# Reshaping a nanobody against a UPF0250 protein

The target is UPF0250 protein COB30_24000, from an Ectothiorhodospiraceae bacterium: MSTDDTDNNGKNNGINNGNNGDRATNRNHSDDLESVIKYPCEFPVKAMGKNDAQLEAAVLDIIHRHAPGLKEGAIKTRPSSNGKYLSITITITAQNRAQLDAIYQELTDCERVLMAL

The starting binder is a 126-residue nanobody: QVQLQESGGGLVQAGGSLRLSCAASGSISSGDYMGWYRQAPGKEREFVAGIKSRRGTNYADSVKGRFTISRDNAKNTVYLQMNSLKPEDTAVYYCAVLRVEIDEEDGDFYFVGDYWGQGTQVTVSS

This is the structural model for those sequences.
């Protein structure tokens, strides 16, 4: 049993791994969305923390260990309006749900990461 | 605007327990980050424990297994249960809230505000 698998539906970017509550229903034959995301898919992992180089390094280390081979331009950062916080988006090619769950568990365990989506 | 007030501090012998409370004025969202920090005299403020929106909790290594953070959304209150206290835990304890919004269009975090309580003194005697 894994507590890390409980809720991943908020992390889908509009491709339907997060639509799991109705997977048996006839949603739409066009593949607009499914309750299960089709892997592999492009997935923007988002984190926020205090704006310093140690945050960026910690987030990159977590992502690279689980999803090596990031494309050029995969990493985007944006400081908050007051400059105290940094939002980091790293777009990965997610291979399966277990990979994403592991990433988010490590982001949760990282004290430098205050929020993750 | 959020105002935070800590309570529950005091003097306790080593090995003892205290429960800190942080009451918020107005609603705090389940989407907010909430944390406990502490500052001993002459030292920088350090992280103790946090609740990360929709993710879970985490702790500084120095308090893991001894401290537990929790929240009661109906009471707009965050707690820190502190067990097996040590003299090294002596500090002023502050609660903090980081409020963000998520933009519907880009799915990204936008800072709204960070709020701090005035602190509550915890003194652990040997």

The site combines a hydrophobic stretch of target strands (M48, Y85, L114, M115, L117), nearby positive side chains such as R78 and K84, and the end of a helix around T108. The nanobody meets it mainly with its three binding loops, CDR1, CDR2 and CDR3. Numbering runs sequentially along each chain, without an antibody scheme.

Every structure and binding effect here is a computational prediction, with no experimental measurement behind it. Changes are always to the binder, and each design is built from and compared with the best so far, the working design.

## G31S, Y33L and K52Y

Would adopting G31S, Y33L and K52Y improve our starting binder? Yes, the prediction improves, and this becomes the working design.

In CDR1, S31 only grazes target M115, as glycine did, and L33 keeps tyrosine's contacts with L114 and M115. In CDR2, lysine 52 hydrogen-bonded to the target backbone at L107, T108, C110 and V113. Tyrosine instead lies against M115 and L117 and bonds to the backbone of A116. The binder shifts, its R55 loses the A116 bond, and its N58 takes over those to C110 and V113. An aromatic ring plausibly suits this hydrophobic patch, though the three changes share the credit.

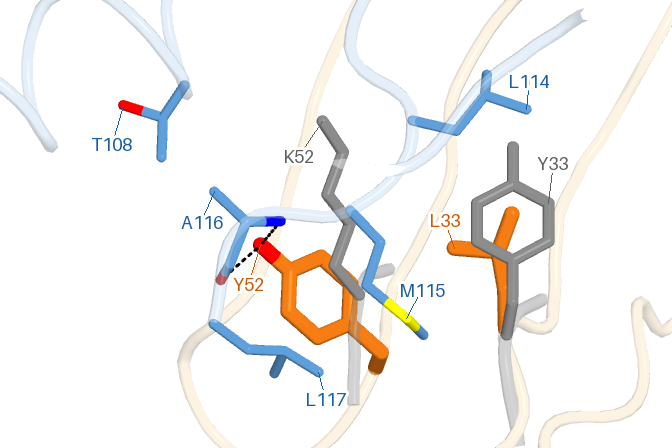
K52Y and Y33L beside target T108 and L114 to L117, with old side chains gray, new ones orange and target residues blue. Dashes in these pictures mark polar contacts in a single prediction; the text follows the consensus of the predictions, so the two can differ.

## I28V and S53G

After I28V and S53G, how well does the nanobody bind? Probably better than before, so both carry forward.

Neither position, in CDR1 and CDR2 respectively, makes lasting contact before or after. Binder D108, over in CDR3, gains a hydrogen bond to target T89. Smaller side chains may let the loops settle differently, but the contacts offer no direct explanation.

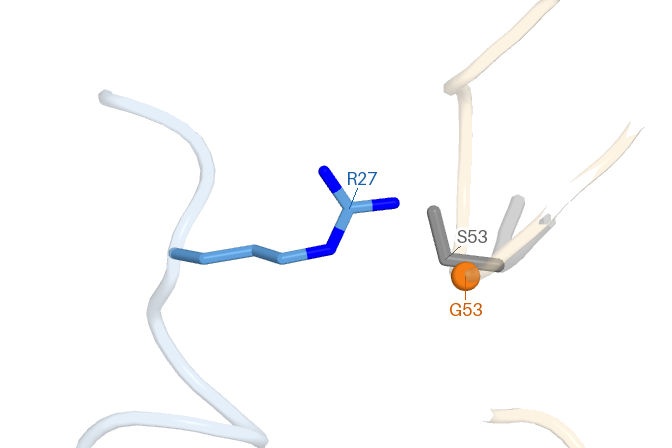
S53G near target R27.

## G53L and Y59R

Are G53L and Y59R a help, a hindrance or neither? A large predicted hindrance, and both are dropped.

No reliable binding arrangement emerges. Binder G53 had no stable contact and Y59 only brushed target E111, so little direct contact was at stake. Leucine may crowd CDR2, but arginine could equally be responsible.

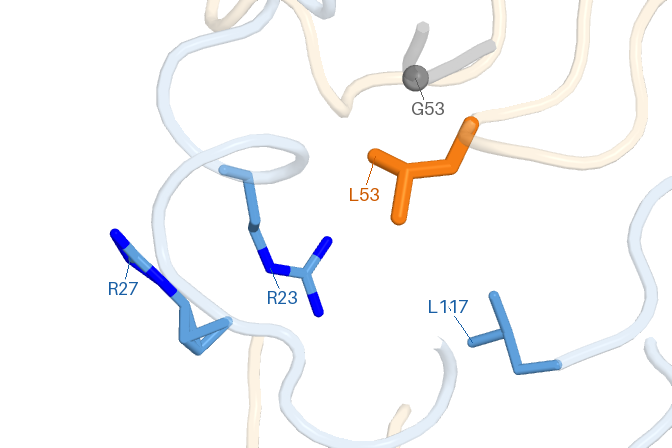
G53L with target R23, R27 and L117.

## Y52R, R55K and D108S

Would switching to Y52R, R55K and D108S strengthen the working design? No, the model predicts a major setback and cannot place the binder with confidence.

Arginine puts a charge where Y52 met hydrophobic target residues. Serine removes the charge with which binder D108 paired with target K46 and K76. Either seems costlier than swapping R55, which hardly touched the target.

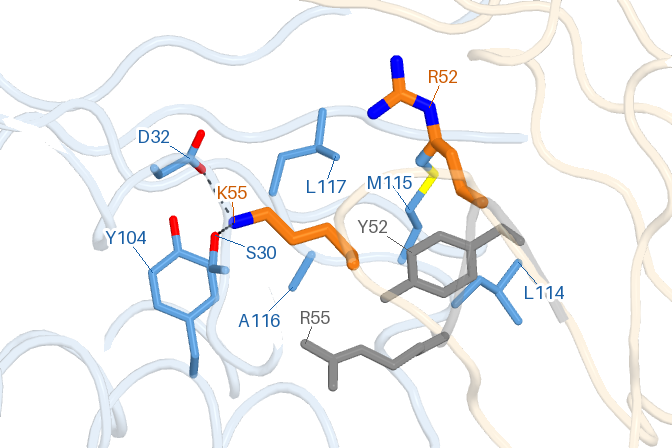
Y52R and R55K with target S30, D32, Y104 and L114 to L117.

## Y52K, G53S and V112G

How does binding fare after Y52K, G53S and V112G? Probably much less well than before, so the working design stays.

Lysine keeps target M115 but loses L117 and the A116 bond, without recovering the backbone bonds it made at the start. S53 finds no steady partner, and G112 in CDR3 gives up a faint touch on target S81. The binder shifts, also losing its L33 contact with M115 and its D108 bond to T89. Position 52 is the likeliest cause.

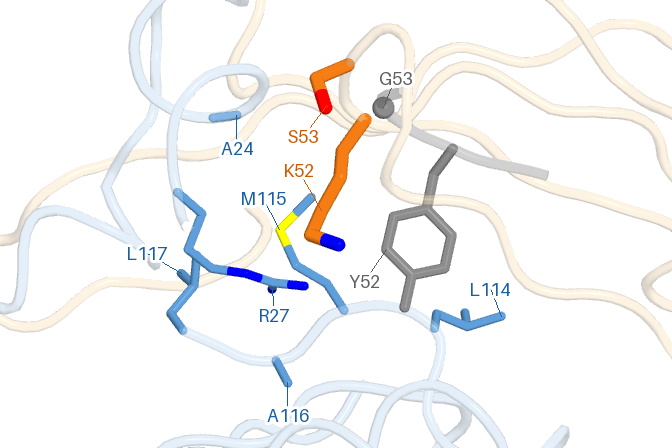
Y52K and G53S with target A24, R27 and L114 to L117.

## R55H and N58Y

What is the verdict on R55H and N58Y? A severe hindrance in the model, with no dependable bound structure.

Binder R55 was marginal, but N58 hydrogen-bonded to the target backbone at C110 and V113. Asparagine's compact amide suits exposed backbone, and a bulky tyrosine probably cannot reproduce that geometry. Neither change is kept.

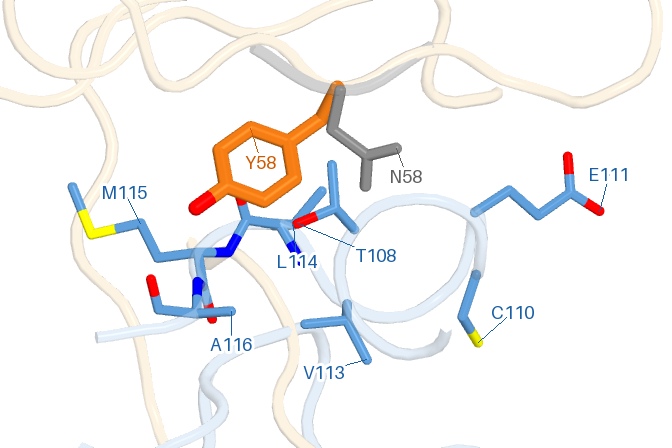
N58Y overlaid beside target T108, C110, E111 and V113 to A116.

## F109P

Would F109P improve on the working design? Yes, it is a predicted improvement, and it carries forward.

Phenylalanine at this CDR3 position touched target L117 and made a backbone hydrogen bond to S87. Proline retains both and also nestles against K46 and M48. This lone change earns the credit: the compact ring seems to fit the strand surface better, and may also stiffen the loop.

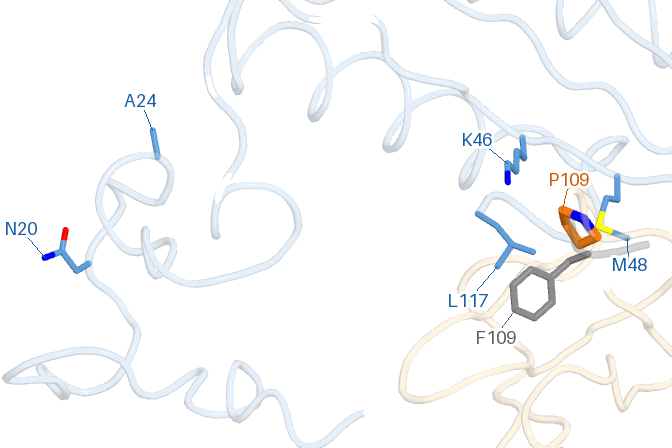
F109P with target N20, A24, K46, M48 and L117.

## Y52K and P109F

With Y52K and P109F, how well does the nanobody bind? Probably far less well, and we keep neither.

The model finds no convincing placement. Undoing the proline simply restores the previous working design, which docked well, so lysine is the only difference from that sequence. This points to Y52, with its hold on target M115, A116 and L117, as an anchor.

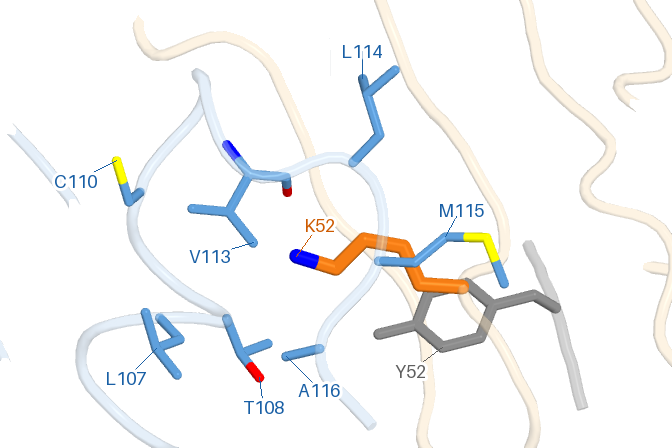
Y52K overlaid beside target L107, T108, C110 and V113 to A116.

## R54A and R55D

Do R54A and R55D help or hinder? Neither, really, in the prediction, so the working design stands.

Binder position 54 makes no consistent contact either way. Position 55 trades a glancing touch on target N9 for one on T25 as the binder shifts. Removing one positive charge and reversing another matters little, suggesting that neither arginine has an important partner.

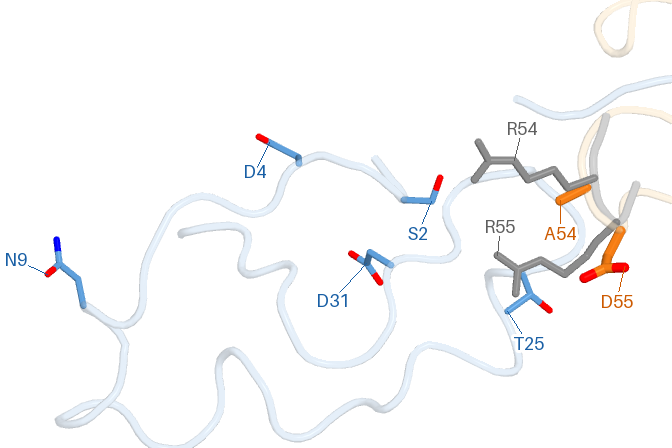
R54A and R55D with target S2, D4, N9, T25 and D31.

## N58L and D103Y

Would taking N58L and D103Y give us a better binder? No, a large setback is predicted.

Leucine touches target L114 but cannot make asparagine's bonds to C110 and V113. In CDR3, Y103 rests against target R78 where aspartate formed a salt bridge. The binder moves, and its D106 and D108 pair with R78 instead. With that charge still matched, the missing backbone bonds look the likelier cost.

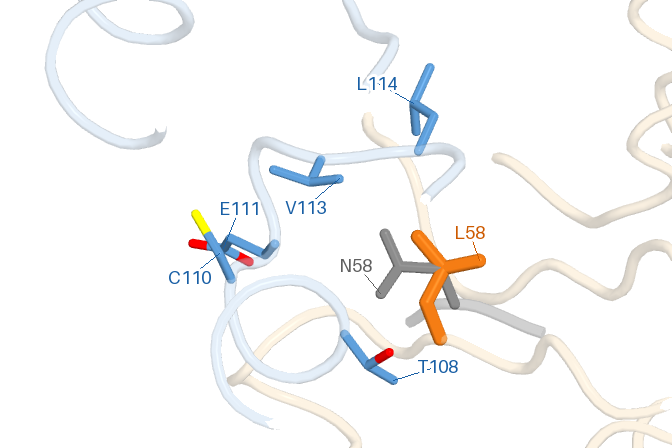
N58L with target T108, C110, E111, V113 and L114.

## G56N

How well does the binder do after G56N? Probably about as well as before, so it is not adopted.

Neither residue at this CDR2 position holds on to the target, and binder D103 merely adds some packing against its existing partner, R78. There appears to be room for asparagine but nothing for it to do.

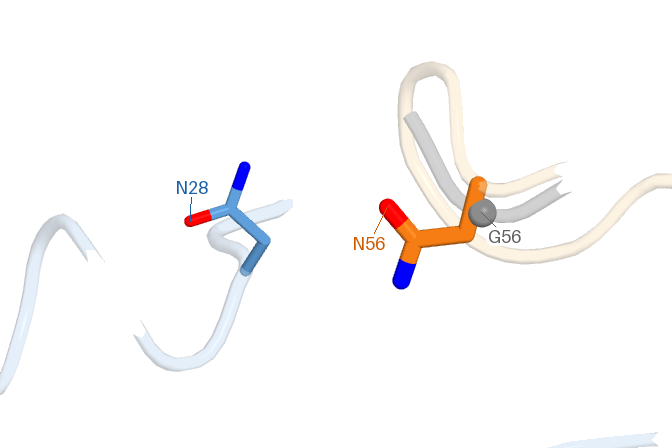
G56N near target N28.

## R54G and Y110G

Are R54G and Y110G a help or a hindrance? Neither, by the model's estimate, and the working design remains.

Binder position 54 again makes no lasting contact. In CDR3, Y110 lay against target R78, whereas glycine only skims M48, R78 and S87. The binder shifts and its L33 leaves M115, but its D103 and D106 add contacts with R78 and its F111 reaches L114, which may compensate.

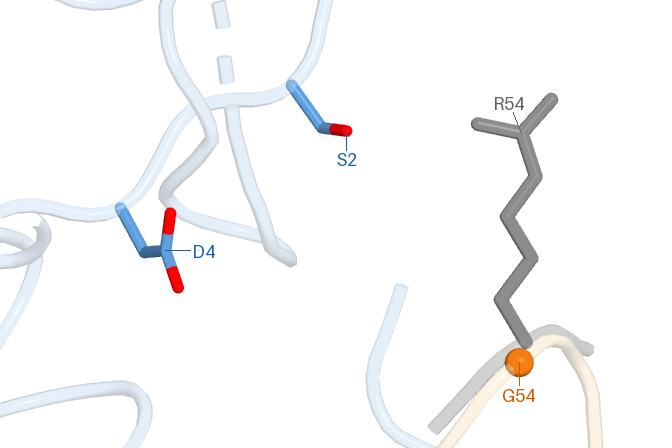
R54G near target S2 and D4.

## Y52F, Y59A and D103T

Would Y52F, Y59A and D103T make a better working design? No, the prediction is a setback.

Phenylalanine still covers target M115 and L117 but lacks the hydroxyl for bonding to A116. T103 touches R78 without a salt bridge, and A59 grazes E111 as tyrosine did. The binder shifts, breaking its D108 bond to target T89. The lost polar links probably matter, though their shares cannot be separated.

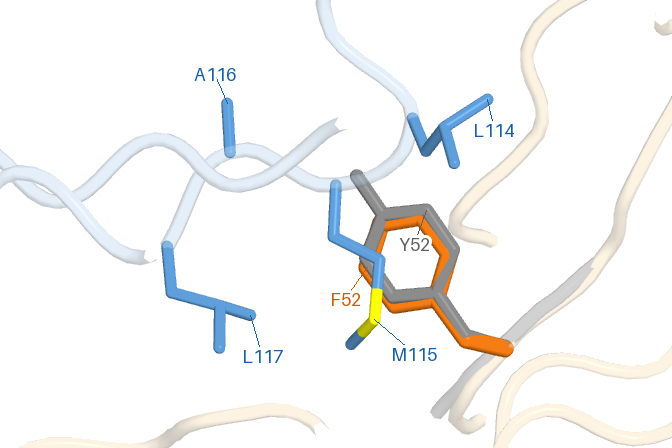
Y52F beside target L114 to L117.

## Y52W and N58W

After Y52W and N58W, how well does it bind? Probably much less well than before, so both are discarded.

No trustworthy complex forms in the model. Tryptophans replace both CDR2 residues that bonded to the target backbone, at A116 and at C110 and V113. Two large rings may not fit so close to the main chain, and either could be at fault.

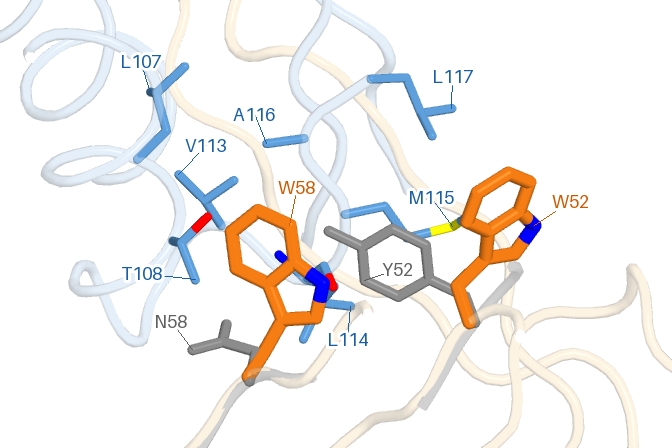
Y52W and N58W overlaid beside target L107, T108 and V113 to L117.

## Y52N and D103N

What should we make of Y52N and D103N? They are a predicted hindrance, and are left behind.

The shorter N52 keeps target M115 but loses L117 and A116. Uncharged N103 only leans on R78, although binder D106 supplies a salt bridge there. As the binder shifts, its N58 also loses the bond to C110. A weakened CDR2 hold is a plausible explanation.

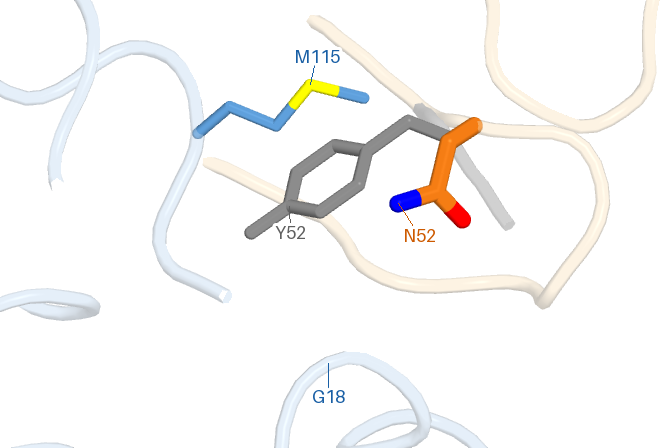
Y52N near target G18 and M115.

## V112A

Would V112A improve the working design? No, it is predicted to be a lateral move.

Alanine loses valine's faint contact with target S81. The binder shifts, its F111 gaining L114 while its D108 loses T89. Neither the valine nor that hydrogen bond appears essential.

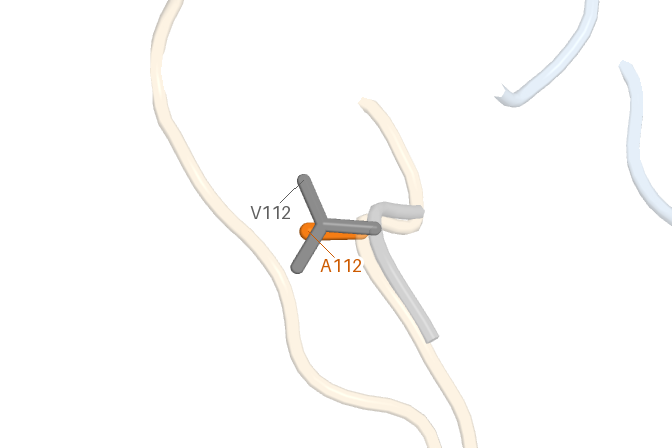
V112A, with no target residue close enough to draw.

## What this target wants

The best design overall is the one completed by F109P: QVQLQESGGGLVQAGGSLRLSCAASGSVSSSDLMGWYRQAPGKEREFVAGIYGRRGTNYADSVKGRFTISRDNAKNTVYLQMNSLKPEDTAVYYCAVLRVEIDEEDGDPYFVGDYWGQGTQVTVSS

It carries I28V, G31S, Y33L, K52Y, S53G and F109P, has a confidently modelled interface, and is predicted to bind far better than the start.

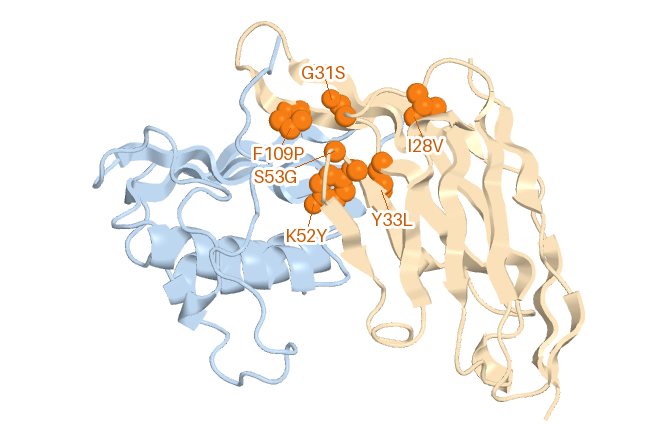
The final complex, with the target pale blue, the binder pale orange and side chains that differ from the start as orange spheres.

In CDR2, the predictions favor tyrosine at 52, combining a ring for target M115 and L117 with a hydrogen bond to A116, and asparagine at 58 for the backbone of C110 and V113. Every design replacing Y52 or N58 fares worse, though always alongside other changes.

On the strands, they favor a compact proline at binder 109, against target K46, M48 and L117. Binder L33, F47, L98, V100 and F111 supply further hydrophobic cover for target M48, Y85, L114 and M115. Aspartates at binder 103, 106, 108 and 114 meet target R78, K76, K46 and K84, although none is tested alone.

Binder positions 54, 55, 56, 110 and 112 tolerate some substitutions without gain. The predictions argue against charge at 52, bulky or hydrophobic residues at 58 and, more tentatively, enlarging G53 or neutralizing D103 and D108.